Student: One arginine, on a loop of this CBM-cenC domain-containing protein from Aspergillus, forms salt bridges with three acidic side chains of an 84-residue minibinder.

The target is: MSTSGCNILSNPSFETGSLSPWFTTASDVARVTTATPAYTGTYSLDLTTAIDNSPNSFSQTLSNLNRSTTYDFSMQVKPSVSGAEFCHIAAYLGLNTTSDSIATADLEPSDQWTAVTGLFTASRSADVLTISAACTSPDNSYTWQVYFDEIVVQRSGCSD

The starting binder is: NNNAGLSPEERAERKQDRDDRMDTQQEFFAILLPAYEGAVAKDQALGTKTSPASQAKRKANVAYNADLLSQVKQAMKEIAAENN

Backbone model:
Amino acid sequence: MSTSGCNILSNPSFETGSLSPWFTTASDVARVTTATPAYTGTYSLDLTTAIDNSPNSFSQTLSNLNRSTTYDFSMQVKPSVSGAEFCHIAAYLGLNTTSDSIATADLEPSDQWTAVTGLFTASRSADVLTISAACTSPDNSYTWQVYFDEIVVQRSGCSD
Amino acid sequence: NNNAGLSPEERAERKQDRDDRMDTQQEFFAILLPAYEGAVAKDQALGTKTSPASQAKRKANVAYNADLLSQVKQAMKEIAAENN
């Protein structure tokens, strides 16, 4: 469910039924779905990973950040039950893989949601949150599905 | 005029906020331009040698990348116009 006032993300639980304002830099890799029971509400995000264990990602512009302020990050993640050995999940600032990591996790495919959390200190009043997934399998010839829901970015100590 | 009545500190903060937004758009542009150019080059290289369904998918991909790039260009133009 959305938090009132603290979460700075738009459409954080995908309950609009559309991807906007989240975007991808590769086409046709993300969609809002009911293919798996959502963590909350009706919808979750379905991200298709790339072949060769490469990541795909989705992003949202962050605006009105307070410089030098710490923000808490959290999300619910469920790699689809599949033949993948594990999926590397990352959240970071920027559109490229960078040293500005917020959170990482190595998750096995599961029918359960797992919380992935982290924090960052804003260096700019505008930035980009990017969330990525890459799944490893012995064959490296497949794409996999990773589901996301309930993504939160909020100032540390903010309370609803 | 957005600067009228602002303290020196407020003017500096507004400039920094604008610079931060421009930096973000420039990072988008650096990634999206080559993605668009690659999509166009692939469509041109394959042309009508593939099925009509493949052709339609490639053209949709070109249009998708063109739209993202257009949004970034417009955002940069608008940010630049905020000076003074």

Tutor: That is the target's Arg67. All structures and binding outcomes here are computed predictions, not measurements. Each mutant makes one change to the incumbent, the best binder so far.

Student: Binder Leu32, in helix 1, rests against target Thr25. Assume Leu32→His is introduced. Is binding predicted to drop?

Tutor: Yes, it's predicted to drop. The mutant has no dependable docked position, perhaps because polar histidine replaces a hydrophobic contact poorly.

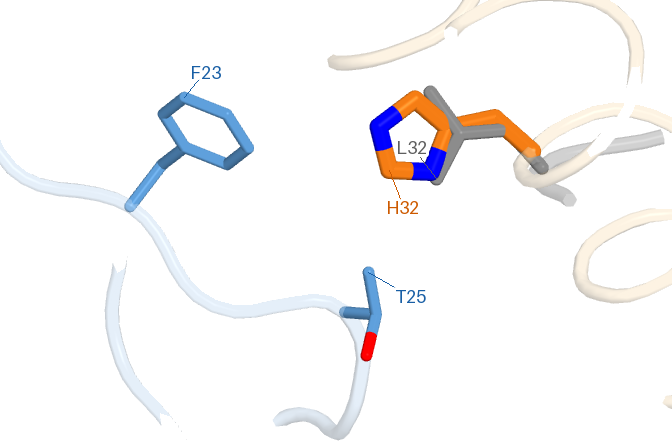
Leu32→His near target Phe23 and Thr25, with the old side chain gray, the new one orange and target residues blue. Dashes in these pictures mark polar contacts in a single prediction; the text counts only contacts that most of the models share.

Student: Binder Glu27 pairs with target Arg124 but lies near the like-charged Asp127. After Glu27→Leu, is binding more or less avid?

Tutor: Less avid, by prediction, and the placement is uncertain. Losing the salt bridge probably outweighs any relief from repulsion.

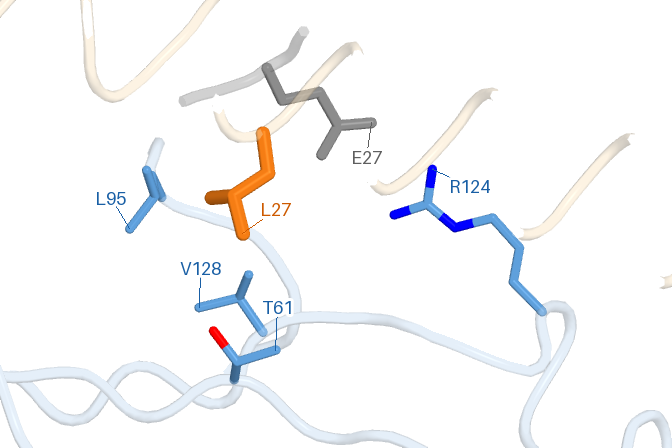
Glu27→Leu, laid onto the earlier pose, with target Thr61, Leu95, Arg124 and Val128.

Student: Binder Asp20 bridges to target Arg67, leans on Arg124 and hydrogen-bonds to Ser125's side chain and backbone. Tell me whether Asp20→Tyr affects binding.

Tutor: It seems to: predicted binding weakens. No clear arrangement emerges; a bulky neutral ring presumably cannot sustain that polar network.

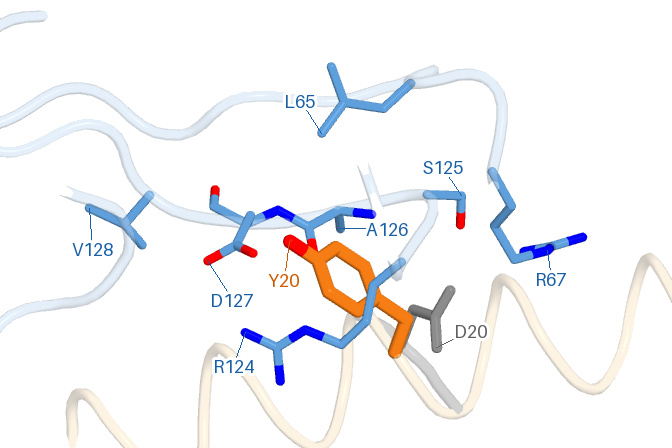
Asp20→Tyr, overlaid on the earlier pose, with target residues including Arg67, Arg124 and Ser125.

Student: Back to the leucine on target Thr25. Might Leu32→Pro be expected to bind more poorly?

Tutor: Yes, poorer binding is expected, with no settled complex. Proline may both lose the contact and distort the helix. The starting design remains the incumbent.

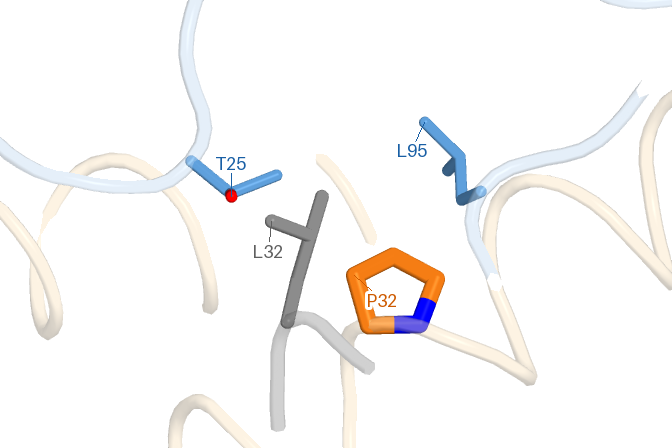
Leu32→Pro beside target Thr25 and Leu95.

Student: Binder Ile31 touches target Leu95. Assume we introduce Ile31→Tyr. Is binding predicted to drop?

Tutor: No, it's predicted to rise greatly. Tyrosine reaches target Thr25 and Asn96 as well as Leu95, so its ring probably helps by spanning two loops. Binder Tyr64 also gains contact with Thr25, while binder Glu13 loses its bridge to Arg67. This mutant becomes the incumbent.

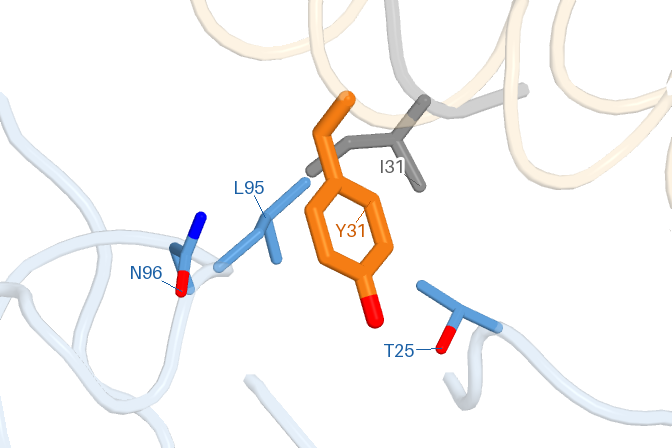
Ile31→Tyr with target Thr25, Leu95 and Asn96.

Student: Binder Gln16 lies against target Arg67. After Gln16→Glu, does the binder hold more or less avidly?

Tutor: Far less avidly, the prediction says. An acid beside arginine sounds attractive, yet this mutant cannot be reliably placed, leaving no contacts to explain the loss.

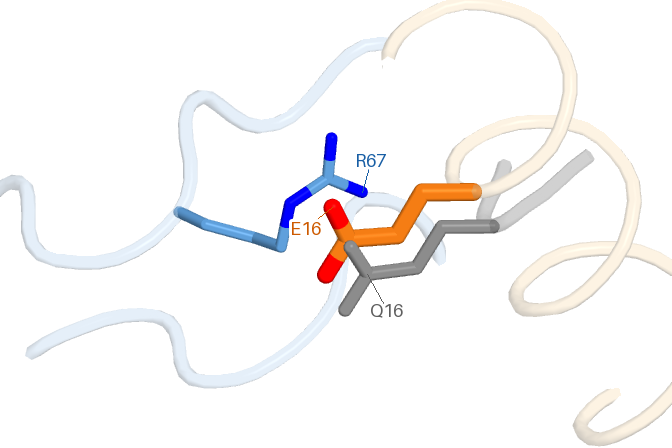
Gln16→Glu beside target Arg67.

Student: Tell me whether Gln16→Asp, at that same Arg67 contact, affects binding.

Tutor: It doesn't appear to in the prediction. Asp16 hydrogen-bonds to Arg67 through its own backbone, which may offset the lost packing. The incumbent keeps glutamine.

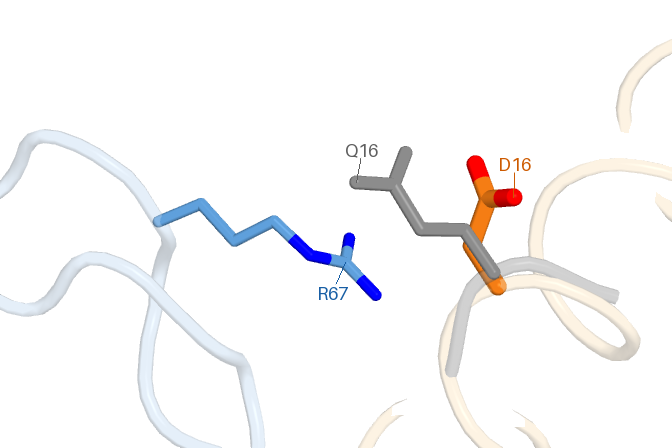
Gln16→Asp beside target Arg67.

Student: Might Gln16→Lys, again beside Arg67, be expected to bind more poorly?

Tutor: Yes, far poorer binding is expected, and the docking is unresolved. Repulsion from arginine is plausible, but charge alone cannot explain why glutamate also fares badly while aspartate is tolerated.

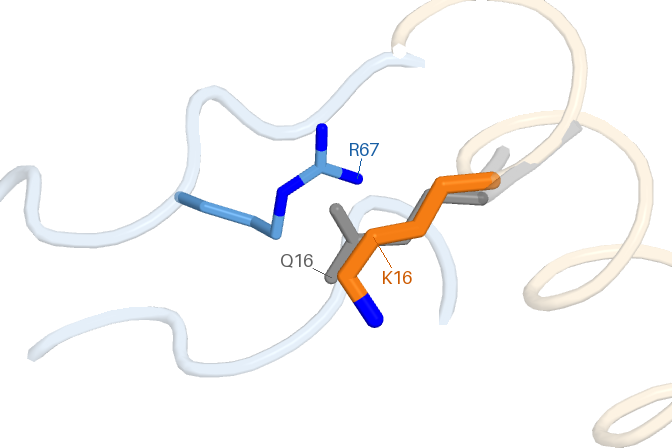
Gln16→Lys beside target Arg67.

Student: In helix 2, binder Leu68 sits against target Thr25. Assume Leu68→Ser is made. Is binding predicted to drop?

Tutor: Yes, it's predicted to drop steeply, with no trustworthy bound arrangement. Serine is probably too small and polar to replace leucine's packing.

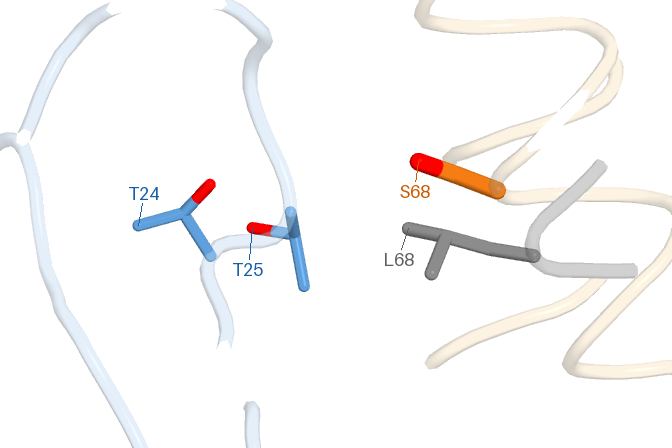
Leu68→Ser, superimposed on the earlier pose, with target Thr24 and Thr25.

Student: Binder Asn65 only grazes target Thr25. After Asn65→Leu, is binding more or less avid?

Tutor: More avid, as modelled. Leucine also just brushes Thr25, so the contacts don't explain the gain, though a nonpolar side chain may suit this helix face. The incumbent now carries Tyr31 and Leu65.

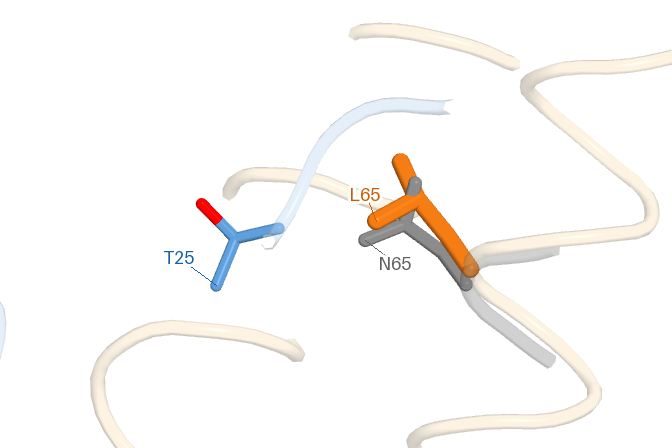
Asn65→Leu near target Thr25.

Student: Binder Pro34, in helix 1, has no lasting contact with the target. Tell me whether Pro34→Arg affects binding.

Tutor: Apparently not; predicted binding is about level. Arginine skims target Asn96, and binder Glu27 is no longer close to target Asp127, but these shifts seem to matter little. The change is not kept.

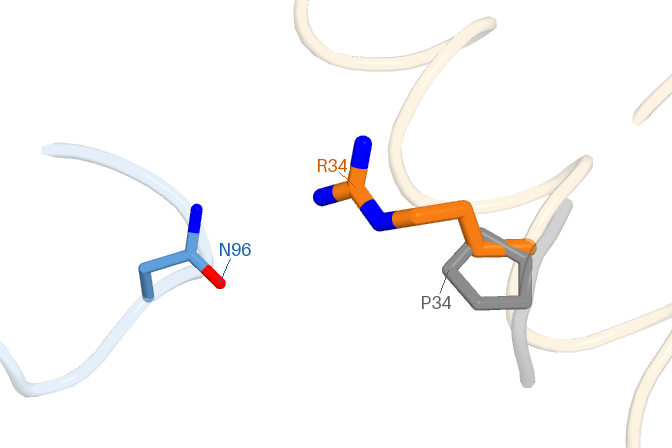
Pro34→Arg near target Asn96.

Student: Binder Glu27 still bridges to target Arg124, near Asp127. Might Glu27→Tyr be expected to bind more poorly?

Tutor: Yes, much poorer binding is expected. Tyrosine meets target Gly94 and hydrogen-bonds to Ser99, but the salt bridge goes, as does binder Tyr31's contact with Asn96. Together with the leucine mutant, this suggests the negative charge matters.

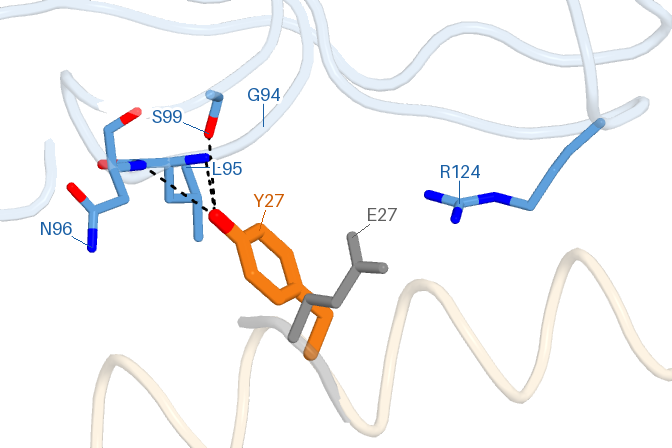
Glu27→Tyr among target Gly94, Leu95, Asn96, Ser99 and Arg124.

Student: The binder's Thr24 hydrogen-bonds to the backbone of target Ala126 and touches Asp127. Assume Thr24→Asp is introduced. Is binding predicted to drop?

Tutor: Yes, it's predicted to fall sharply. No convincing complex emerges, probably because the new carboxylate repels Asp127 and may forfeit the hydrogen bond.

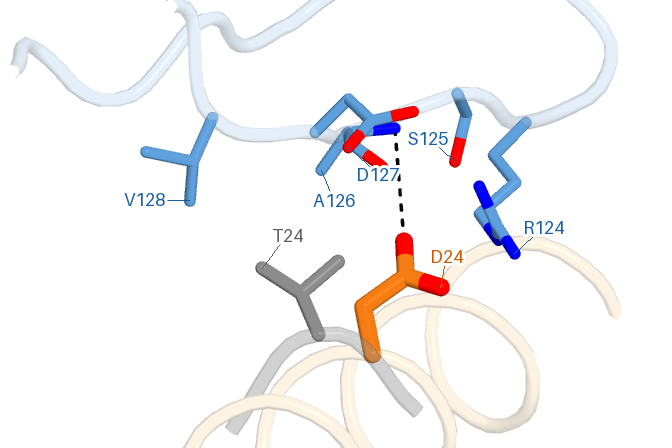
Binder Thr24→Asp facing target Arg124 through Val128.

Student: Binder Phe28 presses on target Phe23 and Leu95. After Phe28→Val, is binding more or less avid?

Tutor: More avid, according to the prediction. Valine keeps only Phe23, but binder Tyr31 and Leu32 now reach that ring too, and binder Thr24 settles against target Ala126. In exchange, Tyr31 loses target Asn96, Leu32 loses Thr25, and binder Tyr64 loses its packing against target Thr24. The smaller side chain may let its neighbours close around Phe23. This is the new incumbent.

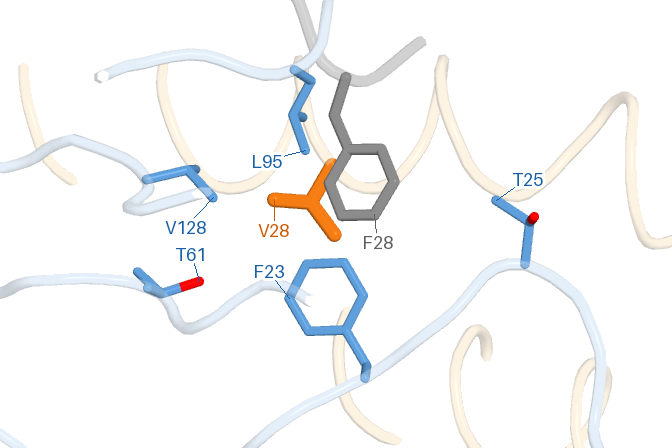
Phe28→Val with target Phe23, Thr25, Thr61, Leu95 and Val128.

Student: Binder Asp20 still engages target Arg67, Arg124 and Ser125. Tell me whether Asp20→Glu affects binding.

Tutor: It doesn't appear to; computed binding is similar. Glutamate preserves all those contacts, suggesting that the carboxylate, which tyrosine lacks, matters more than exact length. The incumbent retains aspartate.

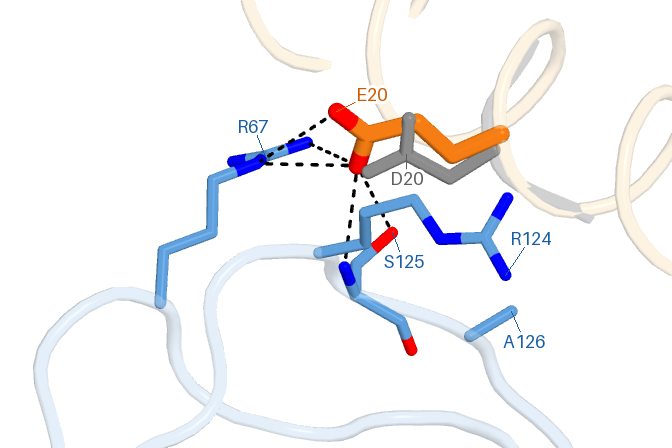
Asp20→Glu with target Arg67, Arg124, Ser125 and Ala126.

Student: Which design ranks highest overall?

Tutor: The one combining Ile31→Tyr, Asn65→Leu and Phe28→Val. It is predicted to bind far better than the start, with a confidently modelled interface.

Its sequence is: NNNAGLSPEERAERKQDRDDRMDTQQEVFAYLLPAYEGAVAKDQALGTKTSPASQAKRKANVAYLADLLSQVKQAMKEIAAENN

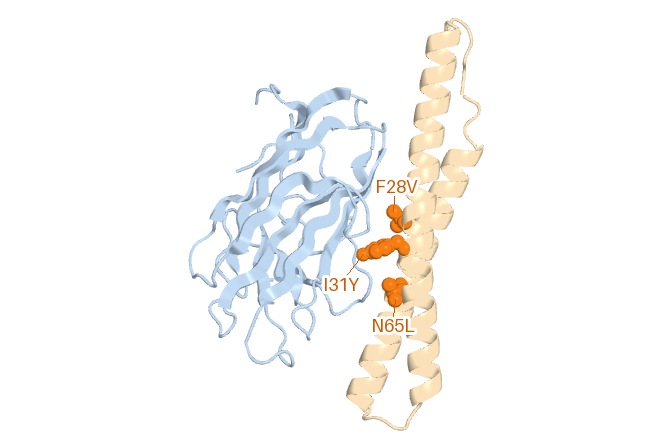
The final complex, with the target pale blue, the binder pale orange and the side chains that differ from the start as orange spheres.

Student: So what does this target want from a binder?

Tutor: The predictions favor a polar patch beside a hydrophobic one. In the polar patch, binder Asp17 and either acid at position 20 engage target Arg67 and Ser125. Binder Glu27 pairs with target Arg124, and the binder's neutral Thr24 hydrogen-bonds to the backbone of target Ala126. Position 16 accepts glutamine or aspartate.

In the hydrophobic patch, they favor surrounding target Phe23 with a compact valine at 28, leucines at 32 and 68, and a tyrosine at 31 that also reaches target Thr25 and Leu95. Binder Leu65 rests on Thr25 in the final design, while binder Asn61 and Tyr64 hydrogen-bond to the same target loop.

They disfavor replacing the acid at 20 or 27 with a bulky neutral residue, placing aspartate at 24 opposite target Asp127, and using glutamate or lysine at 16, histidine or proline at 32, or serine at 68.